Designing a minibinder against small ribosomal subunit protein bS6

The target is small ribosomal subunit protein bS6 from a bacterium endosymbiont of Pedicinus badii.

Target sequence: MYHYELVFMVHPDYSSKISKILDKYEKFILTNNGKIHRKEDWNRRQLAYSINNLKKAHYILMNFEIKEKNTILKIKKMLKMDSCIIRNIIIKNKKFTKGISPILKIKEEKKEQNTT

Starting binder sequence: GLEEIAREVLEKFRNSPSPSSSFEIVRGDARASGTVRDGRITIRLSSGDESATFRARREDDDLVLTADVSSSDRSLVAASLLEDLDVLRRLLQ

Here is the predicted structure of the unmutated complex.
Amino acid sequence: MYHYELVFMVHPDYSSKISKILDKYEKFILTNNGKIHRKEDWNRRQLAYSINNLKKAHYILMNFEIKEKNTILKIKKMLKMDSCIIRNIIIKNKKFTKGISPILKIKEEKKEQNTT
Amino acid sequence: GLEEIAREVLEKFRNSPSPSSSFEIVRGDARASGTVRDGRITIRLSSGDESATFRARREDDDLVLTADVSSSDRSLVAASLLEDLDVLRRLLQ
Repeated sequence: MYHYELVFMVHPDYSSKISKILDKYEKFILTNNGKIHRKEDWNRRQLAYSINNLKKAHYILMNFEIKEKNTILKIKKMLKMDSCIIRNIIIKNKKFTKGISPILKIKEEKKEQNTT
Repeated sequence: GLEEIAREVLEKFRNSPSPSSSFEIVRGDARASGTVRDGRITIRLSSGDESATFRARREDDDLVLTADVSSSDRSLVAASLLEDLDVLRRLLQ
């Protein structure tokens, strides 16, 4: 099994389509005998730099595993054809660790600490 | 956390004119190193009892990224790498 982490940078005008985007990739992975370990909607986040004249983007995360290496190549092709996705990064992992992403936990604590 | 020190590593790479560089950053209990050598980027991060190593190389025209991680912060580091993909591609030319 091959373990991957995929982070999508979605144009903020398409925030209403996040569920549909996640479903598309989930269905593809499952159809190819993979497993989904995490799906997270990180909402809009401030970019460190302007990208395509945008100051924010909608981030989403998937952690998954696949049985065949060719499946990741197909996912890369799908990502290139998806006009809602500005950028993406795929990282191959040796092992998957379970749990909620720290960004979701930090959001709760920062809300108590900083009000802006 | 690991994201902030990872972003410092990426800023150091962004400002480097050399295709080969090495540096280390220390911020309290957080420590990071970045190395560009022989067409490979290695970023090592630690903070407290969490650690991560990210490696990037070019394979033809594709950027190949791998991670070896004992950290829940990996996803935030991946987000930082995504924002600086142009830096990674430049260093691996």

All structures and binding effects here are predicted by a model, and none is an experimental finding.

1. We begin with L76Q, in the binder's second helix, and the modelled interface deteriorates. L76 rests against the target's I103, whereas with glutamine the binder can no longer be placed reliably. A polar amide is probably a poor substitute for leucine on this nonpolar surface. The starting sequence remains our working design.

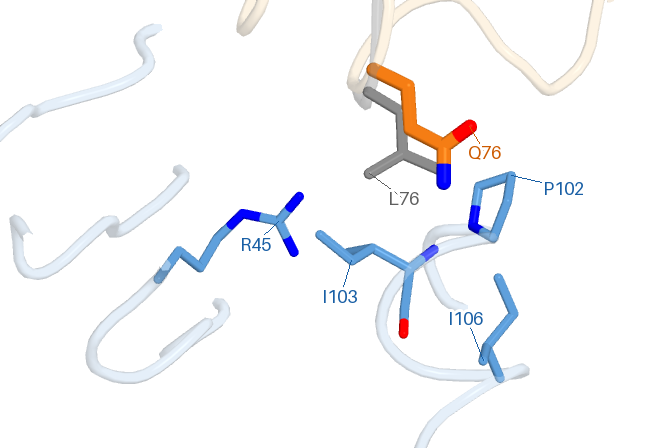
L76Q beside target residues R45, P102, I103 and I106, with the old side chain gray, the new one orange and the target's residues blue. Each close-up shows one of several predicted models, with close polar atoms joined by dashes; the text follows the consensus of the predictions, so the two can differ.

2. With A67Y, in the binder's fifth strand, predicted binding is much weaker. A67 makes a backbone hydrogen bond with the target's K92, pairing the two strands. The tyrosine variant has no dependable binding position, perhaps because the ring is too bulky for this junction. We keep alanine.

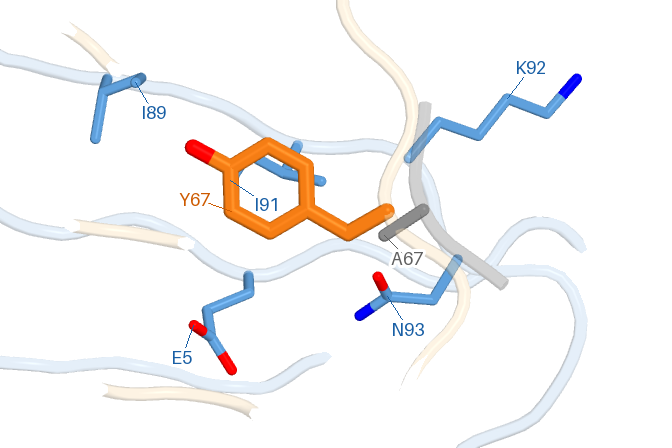
A67Y laid onto the earlier design's pose, with target residues E5, I89, I91, K92 and N93.

3. L65F, on the same strand, is predicted to be helpful. Like leucine, phenylalanine lies against the target's I89 and I91 and bonds to K92 through the backbone. The larger ring may simply cover those isoleucines better. Elsewhere, a close approach between like charges, binder R74 and target R38, disappears. L65F enters the working design.

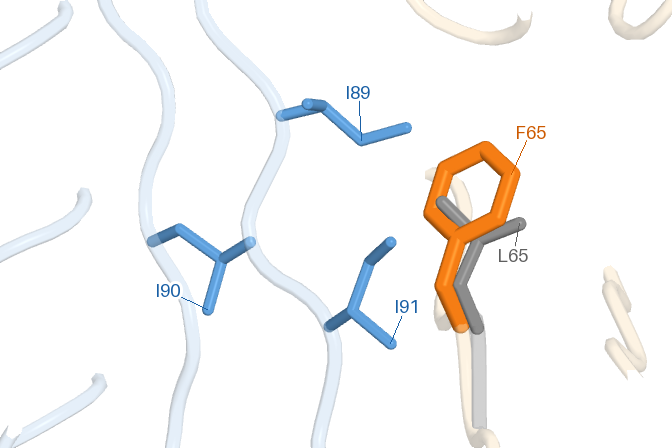
L65F with target residues I89, I90 and I91.

4. Back in the second helix, L81T is expected to hurt badly. L81 contacts the target's I89, and with threonine the model finds no convincing arrangement of the complex. A shorter, partly polar side chain presumably cannot supply that hydrophobic contact, so leucine stays.

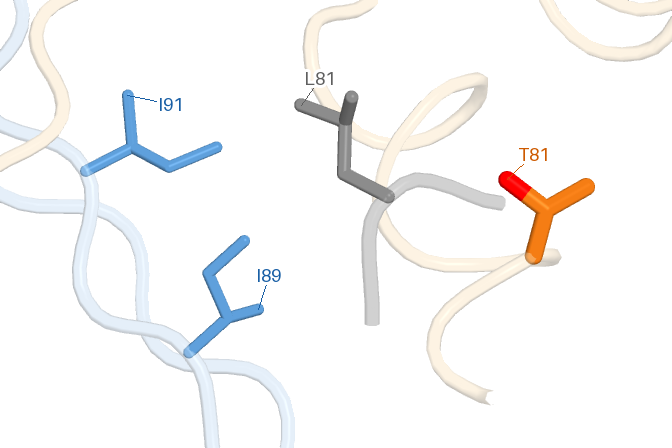
L81T laid onto the earlier design's pose, with target residues I89 and I91.

5. D68W, in the fifth strand, leaves predicted binding about the same. Aspartate and tryptophan both lean on K94 in a target loop. Binder T66 now touches K94 too, while binder D62 loses its salt bridge to target K76. The position seems to tolerate very different chemistry, but we do not carry the replacement forward.

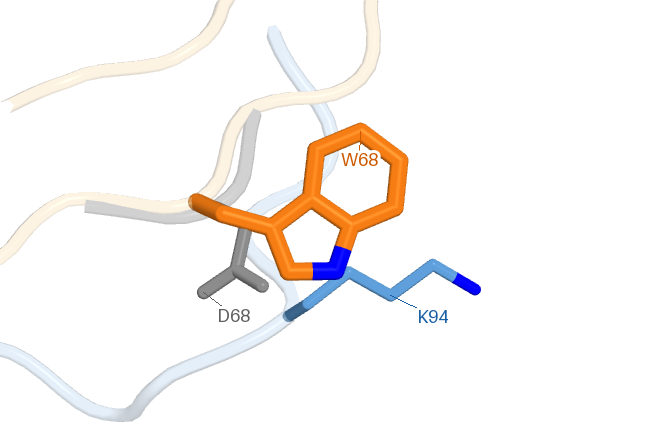
D68W with target residue K94.

6. S72A, in a binder loop, is expected to give a stronger binder. Neither serine nor alanine makes a lasting contact with the target, so any benefit is probably indirect. Binder L82 picks up the target's F8, and binder D62 moves its salt bridge from K76 to K80, though neither shift is shown to be the cause. The working design now carries L65F/S72A.

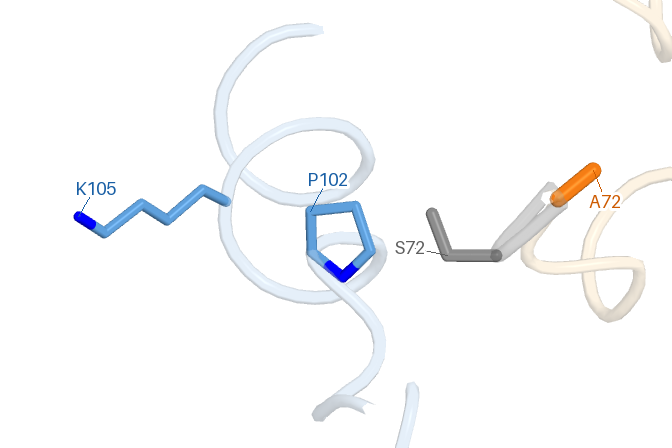
S72A with target residues P102 and K105.

7. With A79W, in the second helix, the modelled interface deteriorates sharply. The small alanine sits against the target's Y59 in the starting complex, while the tryptophan variant cannot be positioned with confidence. There is probably too little room for an indole ring, and we retain alanine.

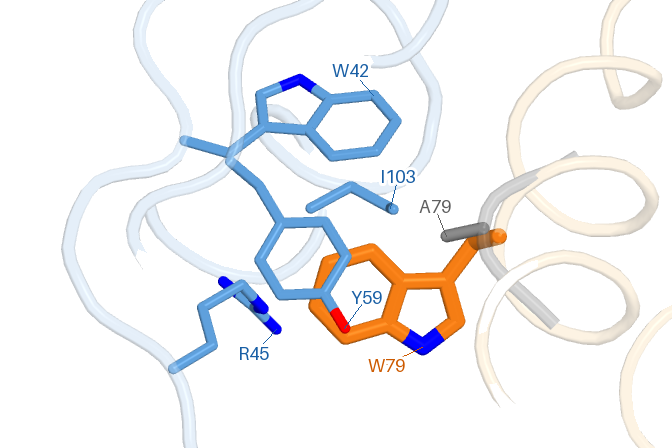
A79W with target residues W42, R45, Y59 and I103.

8. We return to the fifth strand with A67S, and the modelled interface improves. In the working design, A67 has backbone hydrogen bonds to the target's K92 and K94. Serine keeps only the K92 pairing, and binder D68 also loses touch with K94, so the contacts do not explain the gain. Serine is at least small, unlike tyrosine. The working design becomes L65F/A67S/S72A.

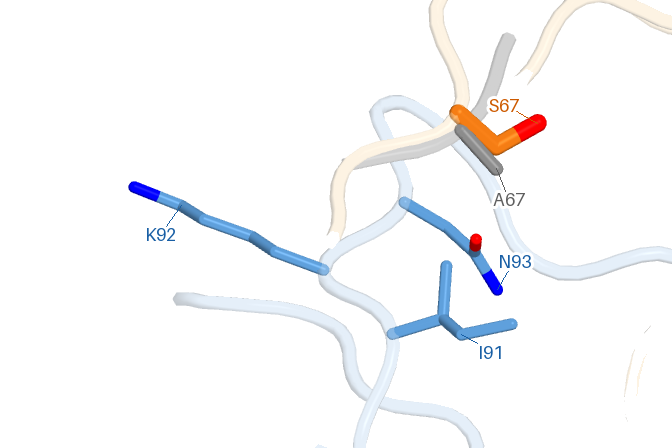
A67S with target residues I91, K92 and N93.

9. At the same position, S67P is predicted to be very harmful. Serine pairs with the backbone of target K92, but the proline variant settles into no credible complex. Proline lacks an amide hydrogen and fits poorly in a strand, which likely disrupts the pairing. We stay with serine.

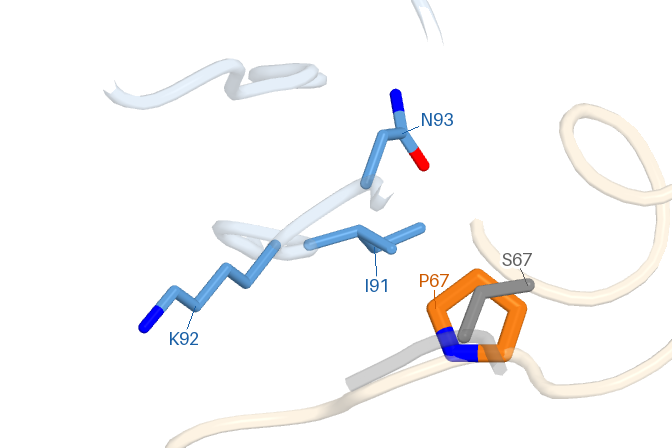
S67P with target residues I91, K92 and N93.

10. L76P, in the second helix, is expected to give a weaker binder. Leucine by now touches the target's W42, P102 and I103; proline keeps the latter two but lets go of W42. Binder R74 also loses its hydrogen bond to target T97, and new hydrogen bonds elsewhere do not compensate. Together with glutamine, this suggests that the patch prefers a sizeable nonpolar side chain. Leucine is retained.

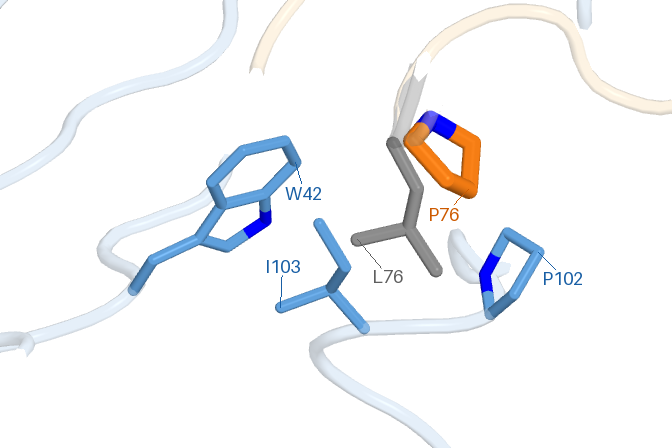
L76P with target residues W42, P102 and I103.

11. A78T, also in that helix, is predicted to be harmless, though no better. Alanine only grazes the target's E5, V7, I89 and I91. Threonine hydrogen-bonds to E5 and sits more closely against E5, V7 and I91. The cost of burying polar groups may offset these added contacts, and the working design is unchanged.

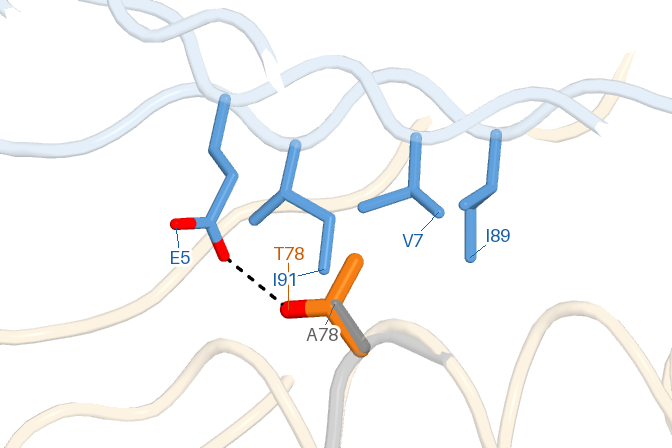
A78T with target residues E5, V7, I89 and I91.

12. With V69A, in the fifth strand, predicted binding is weaker. Neither residue contacts the target consistently. Nearby, however, binder D73 loses its salt bridge to target R38 and its contact with P102, while binder R74 pairs with target E5 but approaches the like charge of R38. Valine may support the binder's own structure and so position the following loop. We keep it.

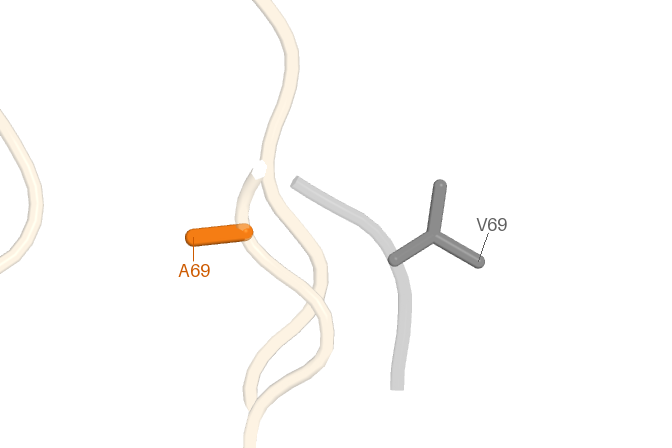
V69A with the old binder laid onto the new pose, and no target residue close enough to be drawn.

13. D73K, in that loop, is expected to hurt greatly. Aspartate forms a salt bridge with the target's R38 and rests on P102. Lysine loses the bridge and only brushes P102, and neighboring binder R74 gives up target N93 and T97. Placing a positive charge near R38 is the likely problem, so aspartate stays.

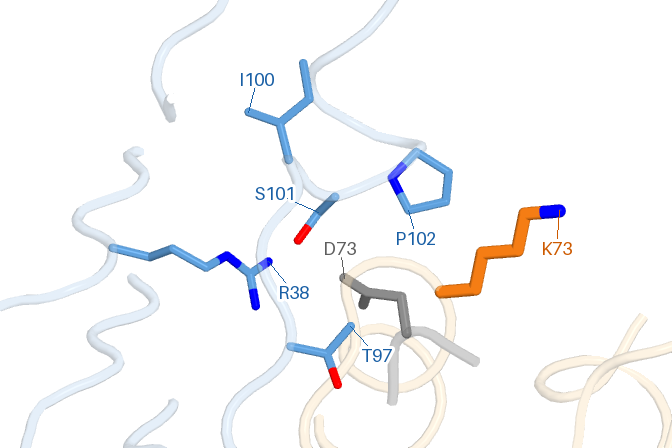
D73K with target residues R38, T97, I100, S101 and P102.

14. D62W, in the fifth strand, makes predicted binding far weaker. In the working design, aspartate is only just in touch with K76 on a target helix, and tryptophan actually makes closer contact. Binder L82 loses target F8, but the contacts hardly account for so large a drop. An acid may be better suited to this lysine-bearing surface, and we leave it in place.

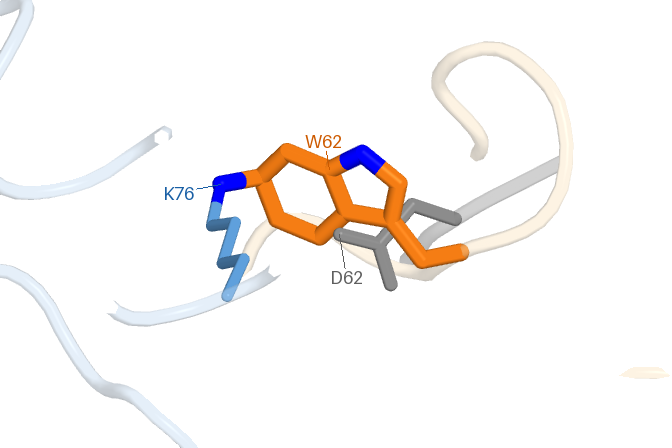
D62W with target residue K76.

15. With R14E, in the binder's first helix, the modelled interface deteriorates markedly. Arginine makes only glancing contact with the target's Y49, and glutamate holds no contact at all. Elsewhere, binder D73 comes close to the like charge of target E5. The local contacts explain little, and the charge reversal may act indirectly. Arginine remains.

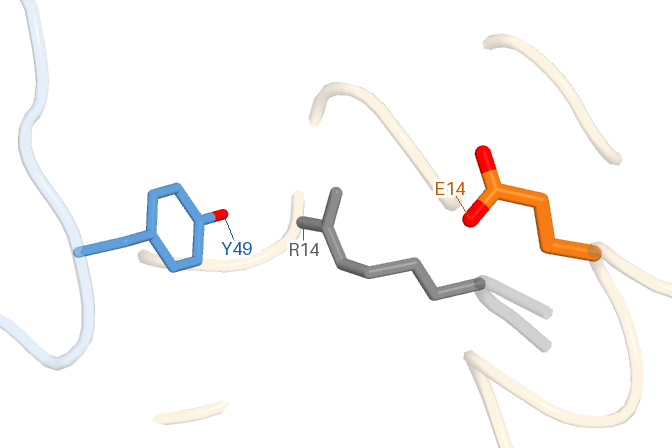
R14E with target residue Y49.

16. L81F, in the second helix, is expected to give a much weaker binder. Leucine sits firmly against the target's I89, but the larger phenylalanine scarcely reaches it. A new hydrogen bond from binder E83 to the backbone of target A48 does not make up the difference. Since threonine also fares badly, leucine's shape seems to matter as well as its hydrophobicity, and we keep it.

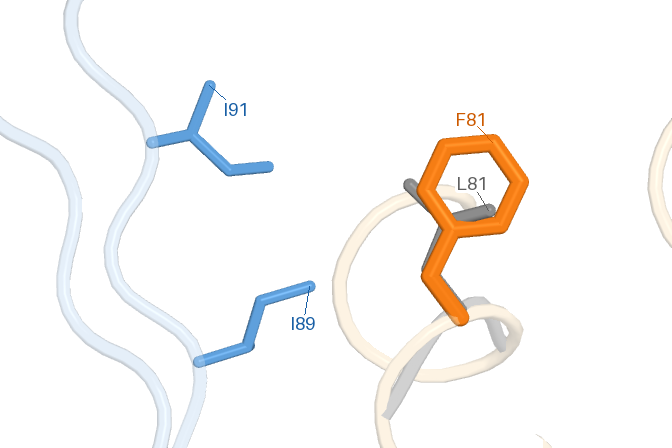
L81F with target residues I89 and I91.

The best design overall is L65F/A67S/S72A. Its interface is modelled with confidence, and its predicted binding is far stronger than that of the starting design.

Final binder sequence: GLEEIAREVLEKFRNSPSPSSSFEIVRGDARASGTVRDGRITIRLSSGDESATFRARREDDDLVFTSDVSSADRSLVAASLLEDLDVLRRLLQ

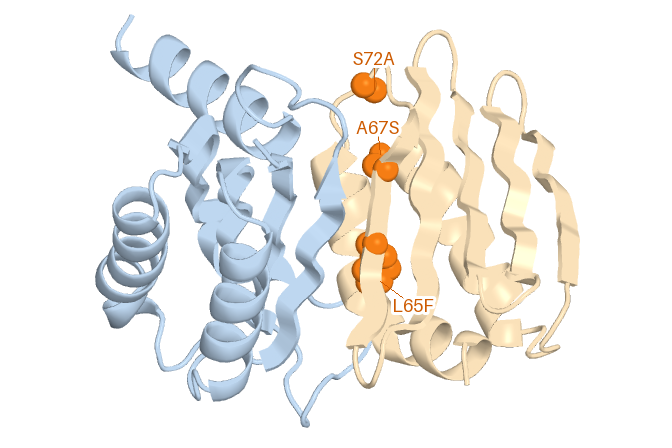
The whole final complex, with the target pale blue, the binder pale orange and the side chains that differ from the start as orange spheres.

So what does this target want? The predictions favor hydrophobic cover for its I89 and I91, supplied by binder F54, F65, L81 and L82. Phenylalanine is preferred to leucine at 65, while 81 does best with leucine. Alongside, binder positions 65 and 67 pair with the backbone of target K92, and 67 needs a small residue that can stay in a strand, preferably serine.

The predictions also favor leucine at binder position 76 against target W42, P102 and I103, and aspartate at 73 opposite R38. Binder R74, S75, L82 and E83 carry much of the remaining interface, although no variant tests them. R74 hydrogen-bonds to target K95 and T97, S75 touches W42 and L61, L82 spans V7 to M9 and R87 to I89, and E83 hydrogen-bonds to Y59 and R87.

On the binder, the models argue against large rings at 62, 67, 79 and 81, proline at 67 or 76, polar replacements at 76 or 81, and charge reversal at 14 or 73. They favor valine at 69 and alanine at 72 even though neither holds on to the target, while the extra contacts of threonine at 78 bring no predicted gain.